# Exploring a nanobody interface, substitution by substitution

The target was an NADH:ubiquinone oxidoreductase 30kDa subunit domain-containing protein from unclassified Candidatus Omnitrophota.

Target sequence: MTIDEIIKNISDRFQSKILNINKSSQKRAYLDIYPKDITEIARYIFKDMGFRFNTASGVDDFDALEILYHFSHDRSGIVISLRAMIKDRQDPHIDTITTITRSAWWIERELHELFGIEFNGNSDLRPLLLPDDWPKGVYPMRKDFPQPKRDSRKS

Starting nanobody, numbered sequentially along the chain: QVQLVESGGGSVQAGGSLRLSCAASGSISSIIATGWYRQAPGKQRELVAAIYSNGNTVYADFVKGRFTISRDNAKNTVYLQMNSLKPEDTAVYYCKAKAPDEDDKGSDADYWGQGTQVTVSS

The two are predicted to dock like this:
């Protein structure tokens, strides 16, 4: 399958639930979705289209907390990323995808620890590396968290 | 199971730099996150910096931009570059890795290195 065929397949299936499409190359595309649609769309890509779940990434751009879910089609080398924008910065939440693939449990724990995102349906969001005495409500990857300055001589 | 070996510690004058290395071996593909901790005599072990499998990094407040954690996947090694060192940075530095328990994937396994001494003289 080509990337254009993959995008068309997803777009035909989900229509207006695909808010925006950014094809950055013949191997990479980003699809913007509502957070409430994550489980349905991810299930289709993972179960029906046979993509592998790679990981997820968190981004804080002040207007929203974003989660990007990265899926690979291994034979073609194509990566499709679902971008969900979470607007409620005080109570950020999204449905878990651990019901689709258990491997997502680790990245959901990381995103919870670093961004404070709750994953509805995932009741076991134990810390990974932050110590027990880390301040509650302080999330290191949030832009409203003071970040230490880095030595620019290291790249 | 995972083995961690720290190196790169030593003695340096205040304002100096050191680079710590944490080389991992064994079941390294399962590692979710790697962190540096330190323990000064008579004090509790404290987080210095962490790096997650997706590249996210965390620093303790006392770092104030002086330290940088990084990873070289080809060498299975995590580094802590420490600049502008102060006498209060004197401690044993430990590497920790978090991974799934090999026998029970619903449980965590924590792996620690032996530690490397950092001494900063005034």
């Amino acid at each position: 399958m080509t990337i254009d065929e993959i995008i068309k397949n997803i777009s035909d299936r989900f229509q207006s639930k695909i808010l925006n499409i950014n094809k950055s190359s013949q191997k990479r595309a980003y699809l913007d979705i509502y957070p409430k649609d994550i489980t349905e769309i991810a299930r289709y890509i993972f179960k029906d289209m046979g993509f592998r779940f790679n990981t997820a990434s968190g981004v804080d751009d002040f207007d929203a907390l974003e989660i990007l879910y990265h899926f690979s089609h291994d034979r073609s080398g194509i990566v499709i990323s679902l971008r969900a924008m979470i607007k409620d910065r005080q109570d950020p939440h999204i449905d878990t995808i651990t019901t689709i693939t258990r491997s997502a449990w680790w990245i959901e724990r990381e995103l919870h620890e670093l961004f404070g995102i709750e994953f509805n349906g995932n009741s076991d969001l134990r810390p990974l590396l932050l110590p027990d005495d880390w301040p509650k409500g302080v999330y290191p990857m949030r832009k409203d968290f003071p970040q230490p300055k880095r030595d620019s001589r290291k790249s | 199971q995972v083995q961690l070996v720290e190196s790169g510690g030593g003695s340096v004058q205040a304002g100096g730099s050191l680079r710590l290395s944490c080389a991992a071996s064994g079941s390294i593909s399962s590692i979710i996150a790697t962190g540096w901790y330190r323990q000064a005599p008579g004090k509790q072990r404290e987080l210095v910096a962490a790096i997650y499998s997706n590249g996210n990094t965390v620093y303790a407040d006392f770092v104030k931009g002086r330290f940088t954690i990084s990873r070289d996947n080809a060498k299975n090694t995590v580094y802590l570059q420490m600049n502008s060192l102060k006498p209060e940075d004197t401690a044993v530095y430990y590497c920790k890795a978090k991974a799934p328990d090999e026998d029970d994937k619903g449980s965590d396994a924590d792996y620690w290195g032996q530690g490397t001494q950092v001494t900063v003289s005034s």

Every structure and binding outcome described here was computed rather than measured.

## 1. Gly35 and Tyr59

Carrying Gly35 to Ser in CDR1 and Tyr59 to Gly in CDR2, the binder was predicted to bind worse than the starting design, which remained the running best. Serine grazed the target's Leu129 just as glycine had, while position 59 lost a light touch on target Trp134. Elsewhere, binder Asn56 and Lys96 stopped packing against target Met141 and Leu129, respectively. A flexible glycine may have loosened CDR2, though either substitution could have been responsible.

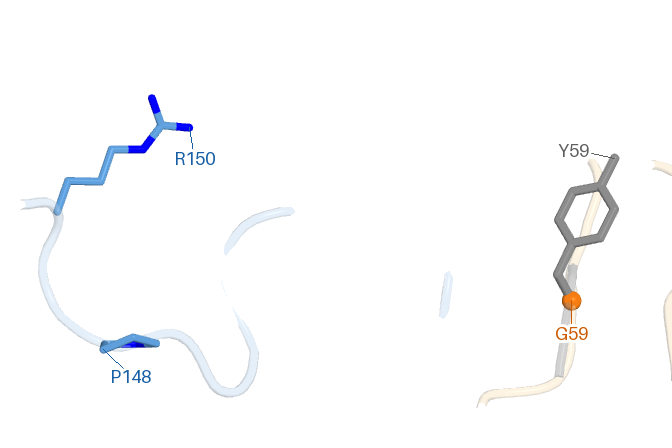
Tyr59 to Gly near target Pro148 and Arg150, with the old side chain gray, the new one orange and the target's residues blue. In every panel, a dashed line is a polar contact in that particular model; the text counts only contacts that most of the models share.

## 2. Asp103 and Gly106

Upon changing Asp103 to Glu and Gly106 to Tyr, both in CDR3, the complex was predicted to form more readily. Position 103 made no lasting target contact in either form. Gly106 had offered a backbone hydrogen bond to target Arg126, whereas tyrosine lay against target Arg102 and Trp105. An aromatic ring suits the flat faces of arginine and tryptophan, making this the likelier source of the gain. Both substitutions were carried forward.

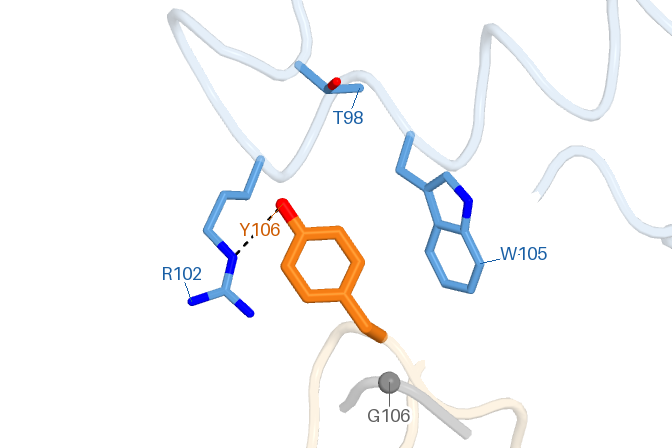
Gly106 to Tyr with target Thr98, Arg102 and Trp105.

## 3. Asn54 and Lys96

Asn54 to Ser in CDR2, with Lys96 to Phe in CDR3, was binding-neutral in the predictions. Position 54 traded a hydrogen bond to the backbone of target Ala56 for one to target Glu110. Phenylalanine rested on target Leu129, as lysine had. Each interaction seems to have found a fair replacement, and the running best stayed unchanged.

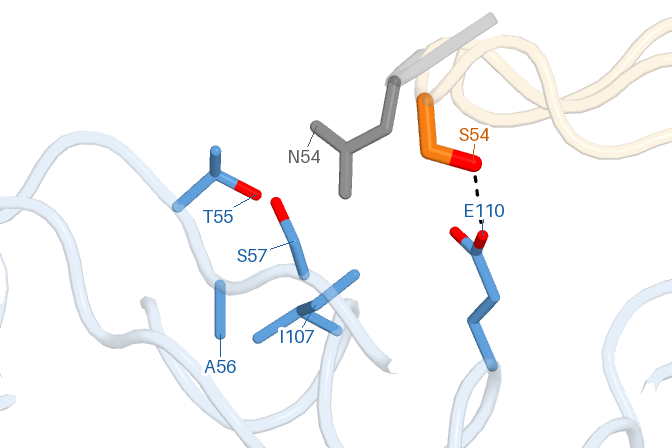
Asn54 to Ser with target Thr55, Ala56, Ile107 and Glu110.

## 4. Ile32 and Tyr52

For the variant with Ile32 to Val in CDR1 and Tyr52 to Leu in CDR2, expected binding was far weaker than the running best's. Tyr52 had packed against target Glu110, Leu114 and Leu128 while hydrogen bonding to Glu113. Leucine, which has neither ring nor hydroxyl, met only target Glu110 and Leu129. The shorter Val32 kept target Trp106 but lost Leu128. Both substitutions thus reduced coverage of the target's leucines, a plausible cost, and neither was kept.

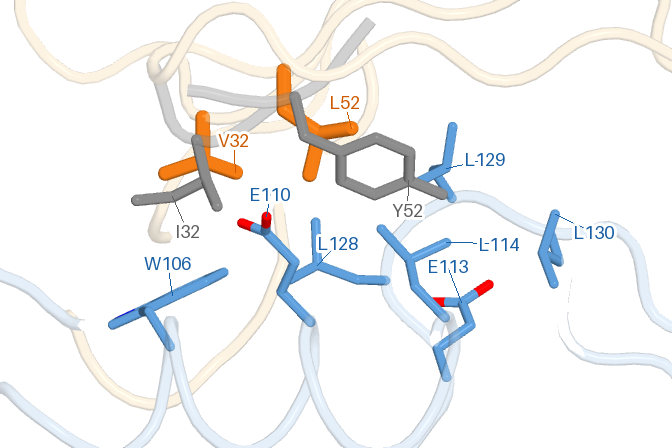
Tyr52 to Leu and Ile32 to Val with target Trp106, Glu110, Glu113, Leu114 and Leu128.

## 5. Tyr106 and Ser107

Computationally, the binder carrying Tyr106 to Phe and Ser107 to Phe in CDR3 bound comparably to the running best. Phe106 preserved the packing against target Arg102 and Trp105, suggesting that the ring mattered more than the hydroxyl here. Phe107, despite its bulk, only skimmed target Trp105 and Trp106. Binder Asp61 picked up a contact with target Pro148, but the variant was not adopted.

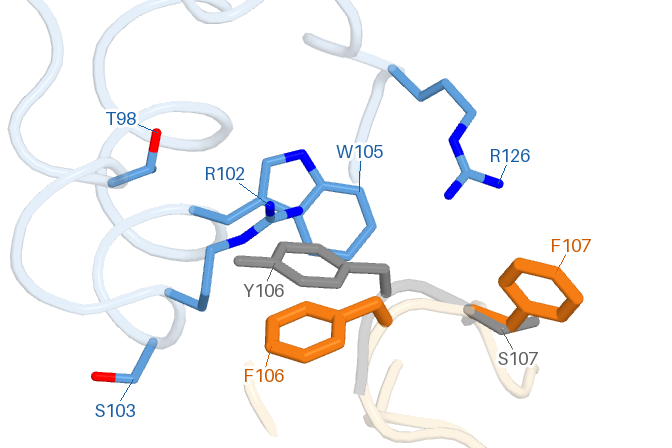
Tyr106 to Phe and Ser107 to Phe with target Arg102, Trp105 and Arg126.

## 6. Tyr52 and Lys105

With Tyr52 to Ala in CDR2 and Lys105 to Thr in CDR3, the modelled binder engaged the target far worse than the running best did. Alanine reached only target Leu129, giving up tyrosine's broad packing and its bond to Glu113. Thr105 lacked lysine's backbone hydrogen bond to target Trp106, and the binder's framework Tyr37 lost its bond to the backbone of target Leu129. Removing the large ring probably unsettled the surrounding interface. The pair was dropped.

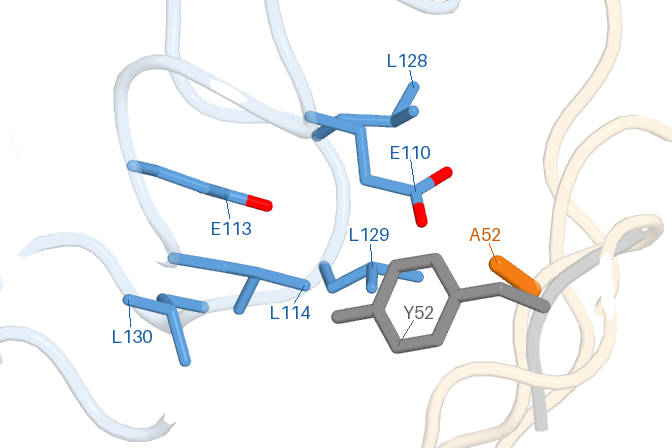
Tyr52 to Ala with target Glu110, Glu113, Leu114, Leu128 and Leu129.

## 7. Tyr106 and Asp108

Carrying Tyr106 to Val and Asp108 to Gly in CDR3, the binder was predicted to bind worse than the running best. Valine held on to target Trp105 but not Arg102. Glycine gave up aspartate's salt bridge with target Arg109 and most of its contact with Trp106. New hydrogen bonds, including those from the binder's backbone to Arg109, apparently did not compensate, and the running best stood.

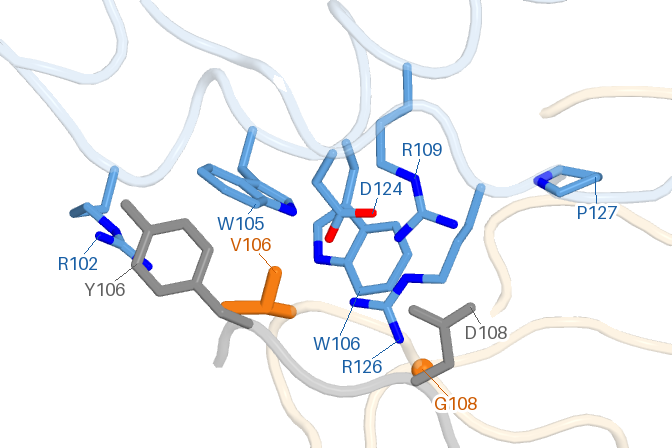
Tyr106 to Val and Asp108 to Gly with target Arg102, Trp105, Trp106 and Arg109.

## 8. Tyr52 and Ser53

Upon changing Tyr52 to Phe and Ser53 to Leu in CDR2, the complex was predicted to form less readily, so neither was retained. Phenylalanine kept the packing against target Glu110, Leu114 and Leu128 but could not hydrogen bond to Glu113. That points to a role for the hydroxyl, without proving it: position 53 also lost its faint contact with Glu110, and binder Ile32 came away from target Leu128.

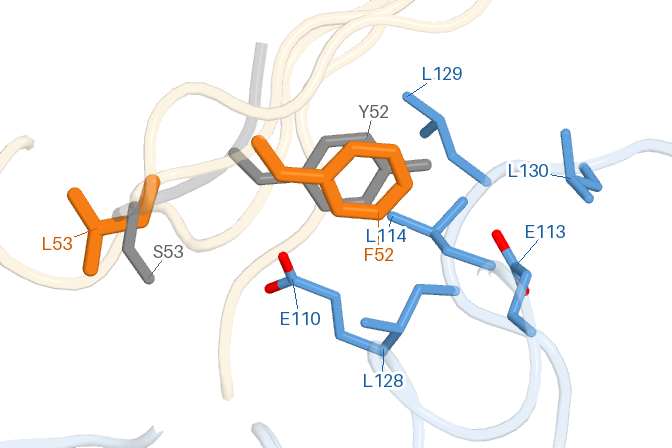
Tyr52 to Phe and Ser53 to Leu with target Glu110, Glu113, Leu114 and Leu128.

## 9. Lys105 and Ser107

Lys105 to Ala with Ser107 to Thr, both in CDR3, was computed to be binding-neutral. Position 105 bonded to target Trp106 through its backbone, which alanine could also do. Threonine, like serine, merely brushed target Trp105 and Trp106. Binder Ile32 lost target Leu128 here too, without evident cost. Neither original side chain appeared essential, and the running best was unchanged.

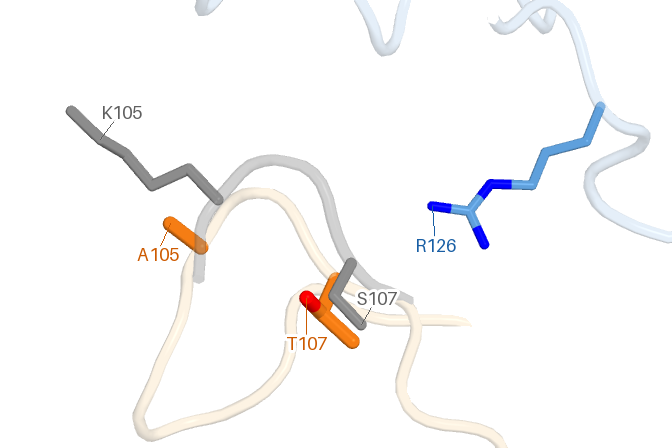
Lys105 to Ala and Ser107 to Thr with target Arg126.

## 10. Gly35 and Lys98

For the variant with Gly35 to Lys in CDR1 and Lys98 to Phe in CDR3, expected binding was far weaker than the running best's, and it was set aside. Lys98, although near the like-charged target Arg109, had packed against target Leu128 and bonded to its backbone. Gly35 had sat at the edge of target Leu129. The variant could not be placed reliably on the target, so crowding by the larger side chains is only a guess.

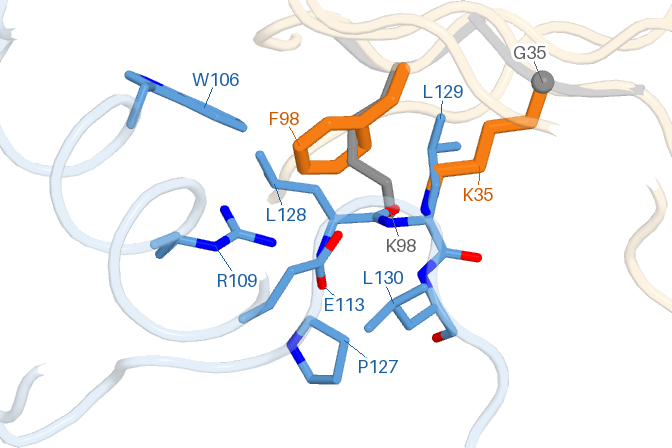
Lys98 to Phe and Gly35 to Lys, laid onto the earlier design's pose, with target Arg109, Leu128 and Leu129.

## 11. Tyr52 and Lys98

With Tyr52 to Leu in CDR2 and Lys98 to Thr in CDR3, predicted engagement of the target was far worse than the running best's. No trustworthy arrangement of the complex emerged, leaving the new contacts unknown. Both original residues had combined packing against target Leu128 with a hydrogen bond, roles that shorter replacements would probably struggle to fill. Neither substitution went forward.

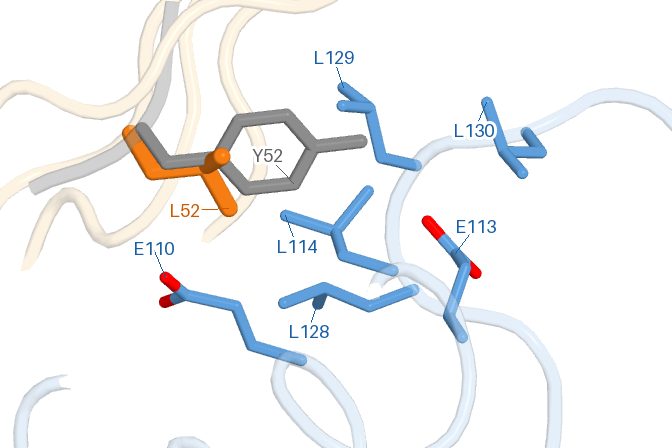
Tyr52 to Leu with target Glu110, Glu113, Leu114 and Leu128.

## 12. Ser53 and Val58

Computationally, the binder carrying Ser53 to Arg and Val58 to Ile in CDR2 bound more favorably than the running best. Serine had grazed target Glu110, but arginine found no steady partner despite its complementary charge. Position 58 shifted from target Leu130, Trp134 and Pro140 to Leu114 and Pro140, while binder Ala50 lost target Leu129. Isoleucine may fit this hydrophobic patch better, but the contacts do not clearly explain the gain. Both substitutions joined the running best.

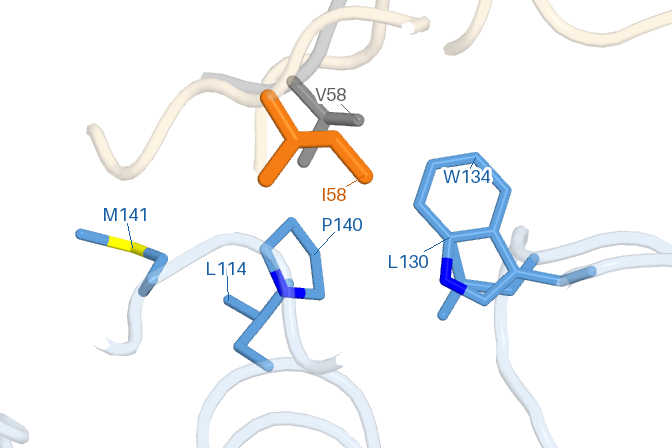
Val58 to Ile with target Leu114, Leu130, Trp134 and Pro140.

## 13. Ile32 and Pro100

Carrying Ile32 to Leu in CDR1 and Pro100 to Glu in CDR3, the binder was predicted to bind better than the running best. Both old residues had leaned on target Trp106. Both new ones met target Trp105 instead, and Leu32 also reached Leu128. Binder Arg53 now covered Trp106, while Tyr37 and Ala50 packed against target Pro131 and Leu129, respectively. Binder Lys98 also no longer sat close to target Arg109. Broader packing and less repulsion may explain the gain, and both substitutions were kept.

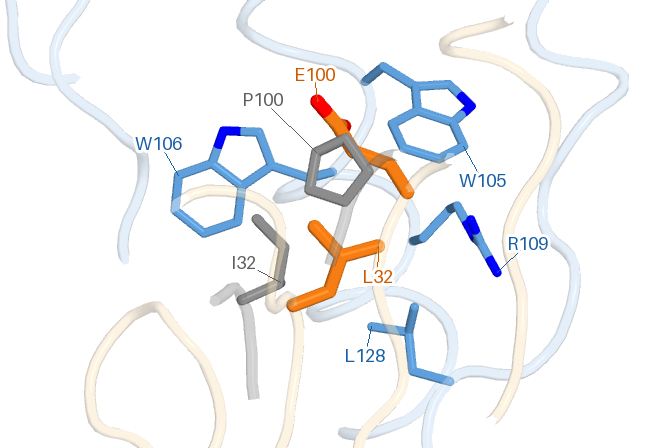
Ile32 to Leu and Pro100 to Glu with target Trp105, Trp106, Arg109 and Leu128.

## 14. Arg53 and Tyr106

Upon changing Arg53 to Val in CDR2 and Tyr106 to Leu in CDR3, the complex was predicted to form far less readily. The short valine lost target Trp106. Leucine kept target Trp105 and the backbone hydrogen bond to Arg126 that Tyr106 had by now acquired, but lost Arg102. Binder Leu32 and Glu100 came off Trp105, and Asn54 off Trp106, suggesting a general loosening around the target's tryptophans. The variant was discarded.

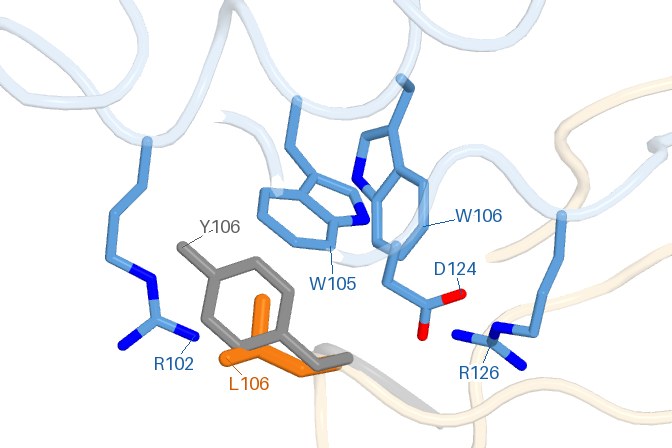
Tyr106 to Leu with target Arg102, Trp105, Trp106 and Arg126.

## 15. Ala33 and Tyr106

Ala33 to Thr in CDR1, with Tyr106 to Phe in CDR3, was a large predicted loss for binding. Threonine still touched target Leu129, and phenylalanine still packed against target Arg102 and Trp105, though without the backbone bond to Arg126. Binder Leu32 lost target Trp105 and Leu128, and Tyr37 lost target Pro131. Since Phe106 was tolerated in variant 5, the branched threonine may have displaced its neighbors, although that earlier test had a different background. The running best stood.

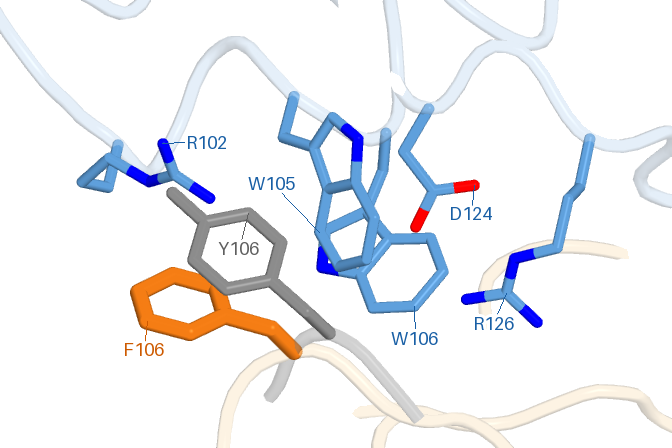
Tyr106 to Phe with target Arg102, Trp105 and Arg126.

## 16. Tyr106 and Asp108

For the variant with Tyr106 to Thr and Asp108 to Glu in CDR3, expected binding was far weaker than the running best's. Glutamate preserved the salt bridges that aspartate now made with target Arg109 and Arg126, and added packing against Trp106. Threonine kept only target Trp105, losing Arg102 and Arg126, while binder Leu32 and Arg53 lost their packing. Conserving the charge was apparently not enough to offset these losses, and the pair was dropped.

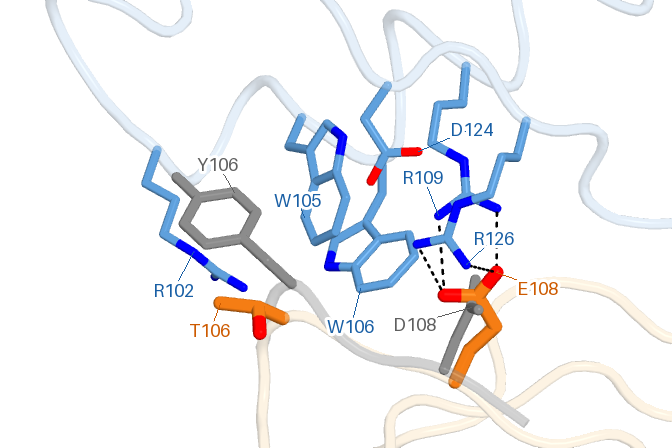
Asp108 to Glu and Tyr106 to Thr with target Arg102, Trp105, Arg109 and Arg126.

## 17. Ala33 and Asp108

Computationally, the binder carrying Ala33 to Val in CDR1 and Asp108 to Asn in CDR3 bound far less favorably than the running best, and it was not kept. The modelled complex was too uncertain to reveal contacts. Asparagine removed the charge that had paired with target Arg109 and Arg126, and valine added bulk where alanine had met target Leu129. Either could have contributed.

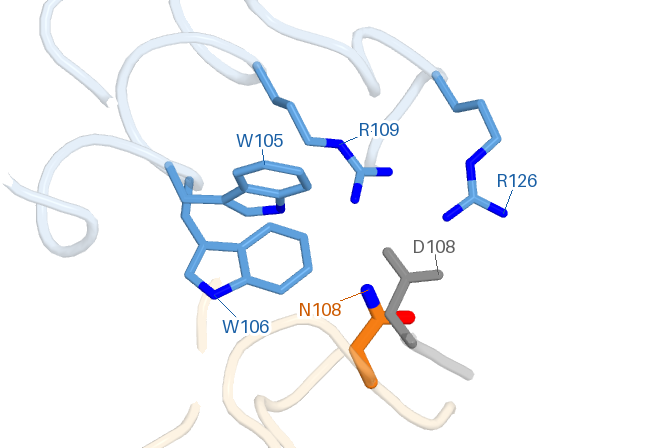
Asp108 to Asn with target Trp105, Trp106, Arg109 and Arg126.

## The overall best design

Variant 13 was the overall best, with a confidently modelled interface and far better predicted binding than the start. It carried Ile32 to Leu, Ser53 to Arg, Val58 to Ile, Pro100 to Glu, Asp103 to Glu and Gly106 to Tyr.

Final sequence: QVQLVESGGGSVQAGGSLRLSCAASGSISSILATGWYRQAPGKQRELVAAIYRNGNTIYADFVKGRFTISRDNAKNTVYLQMNSLKPEDTAVYYCKAKAEDEEDKYSDADYWGQGTQVTVSS

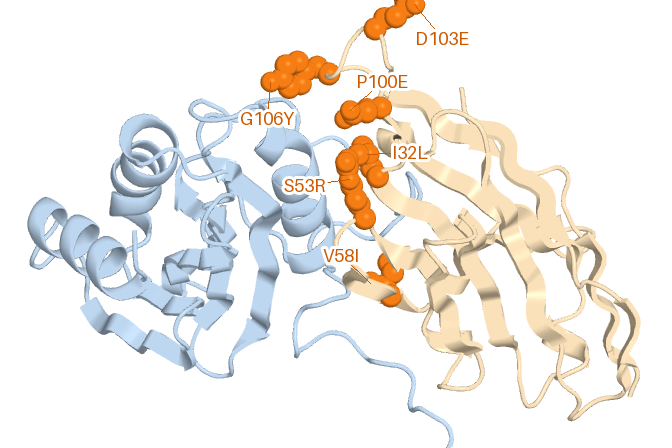
The whole final complex, with the target pale blue, the binder pale orange and side chains that differ from the start as orange spheres.

## What this target wants from a binder

Because substitutions came in pairs, preferences at single positions are inferences. The predictions most consistently favor tyrosine at binder position 52, where the ring covers target Leu114 and Leu128 and the hydroxyl can bond to Glu113. They also favor an aromatic ring at binder position 106, against target Arg102 and Trp105, and aspartate at 108, facing target Arg109 and Arg126.

Around these anchors, the models favor binder Leu32, Arg53 and Glu100 over the target's Trp105 and Trp106, and hydrophobic Ile58 against target Leu114 and Pro140. A small Ala33, a long Lys98 and framework Tyr37 hold the target loop from Leu128 to Pro131. Binder positions 54, 96, 105 and 107 appear more forgiving.

The predictions argue against replacing the binder's Tyr52 or Lys98, removing the ring at 106, neutralizing Asp108, or enlarging the small residues at 33 and 35.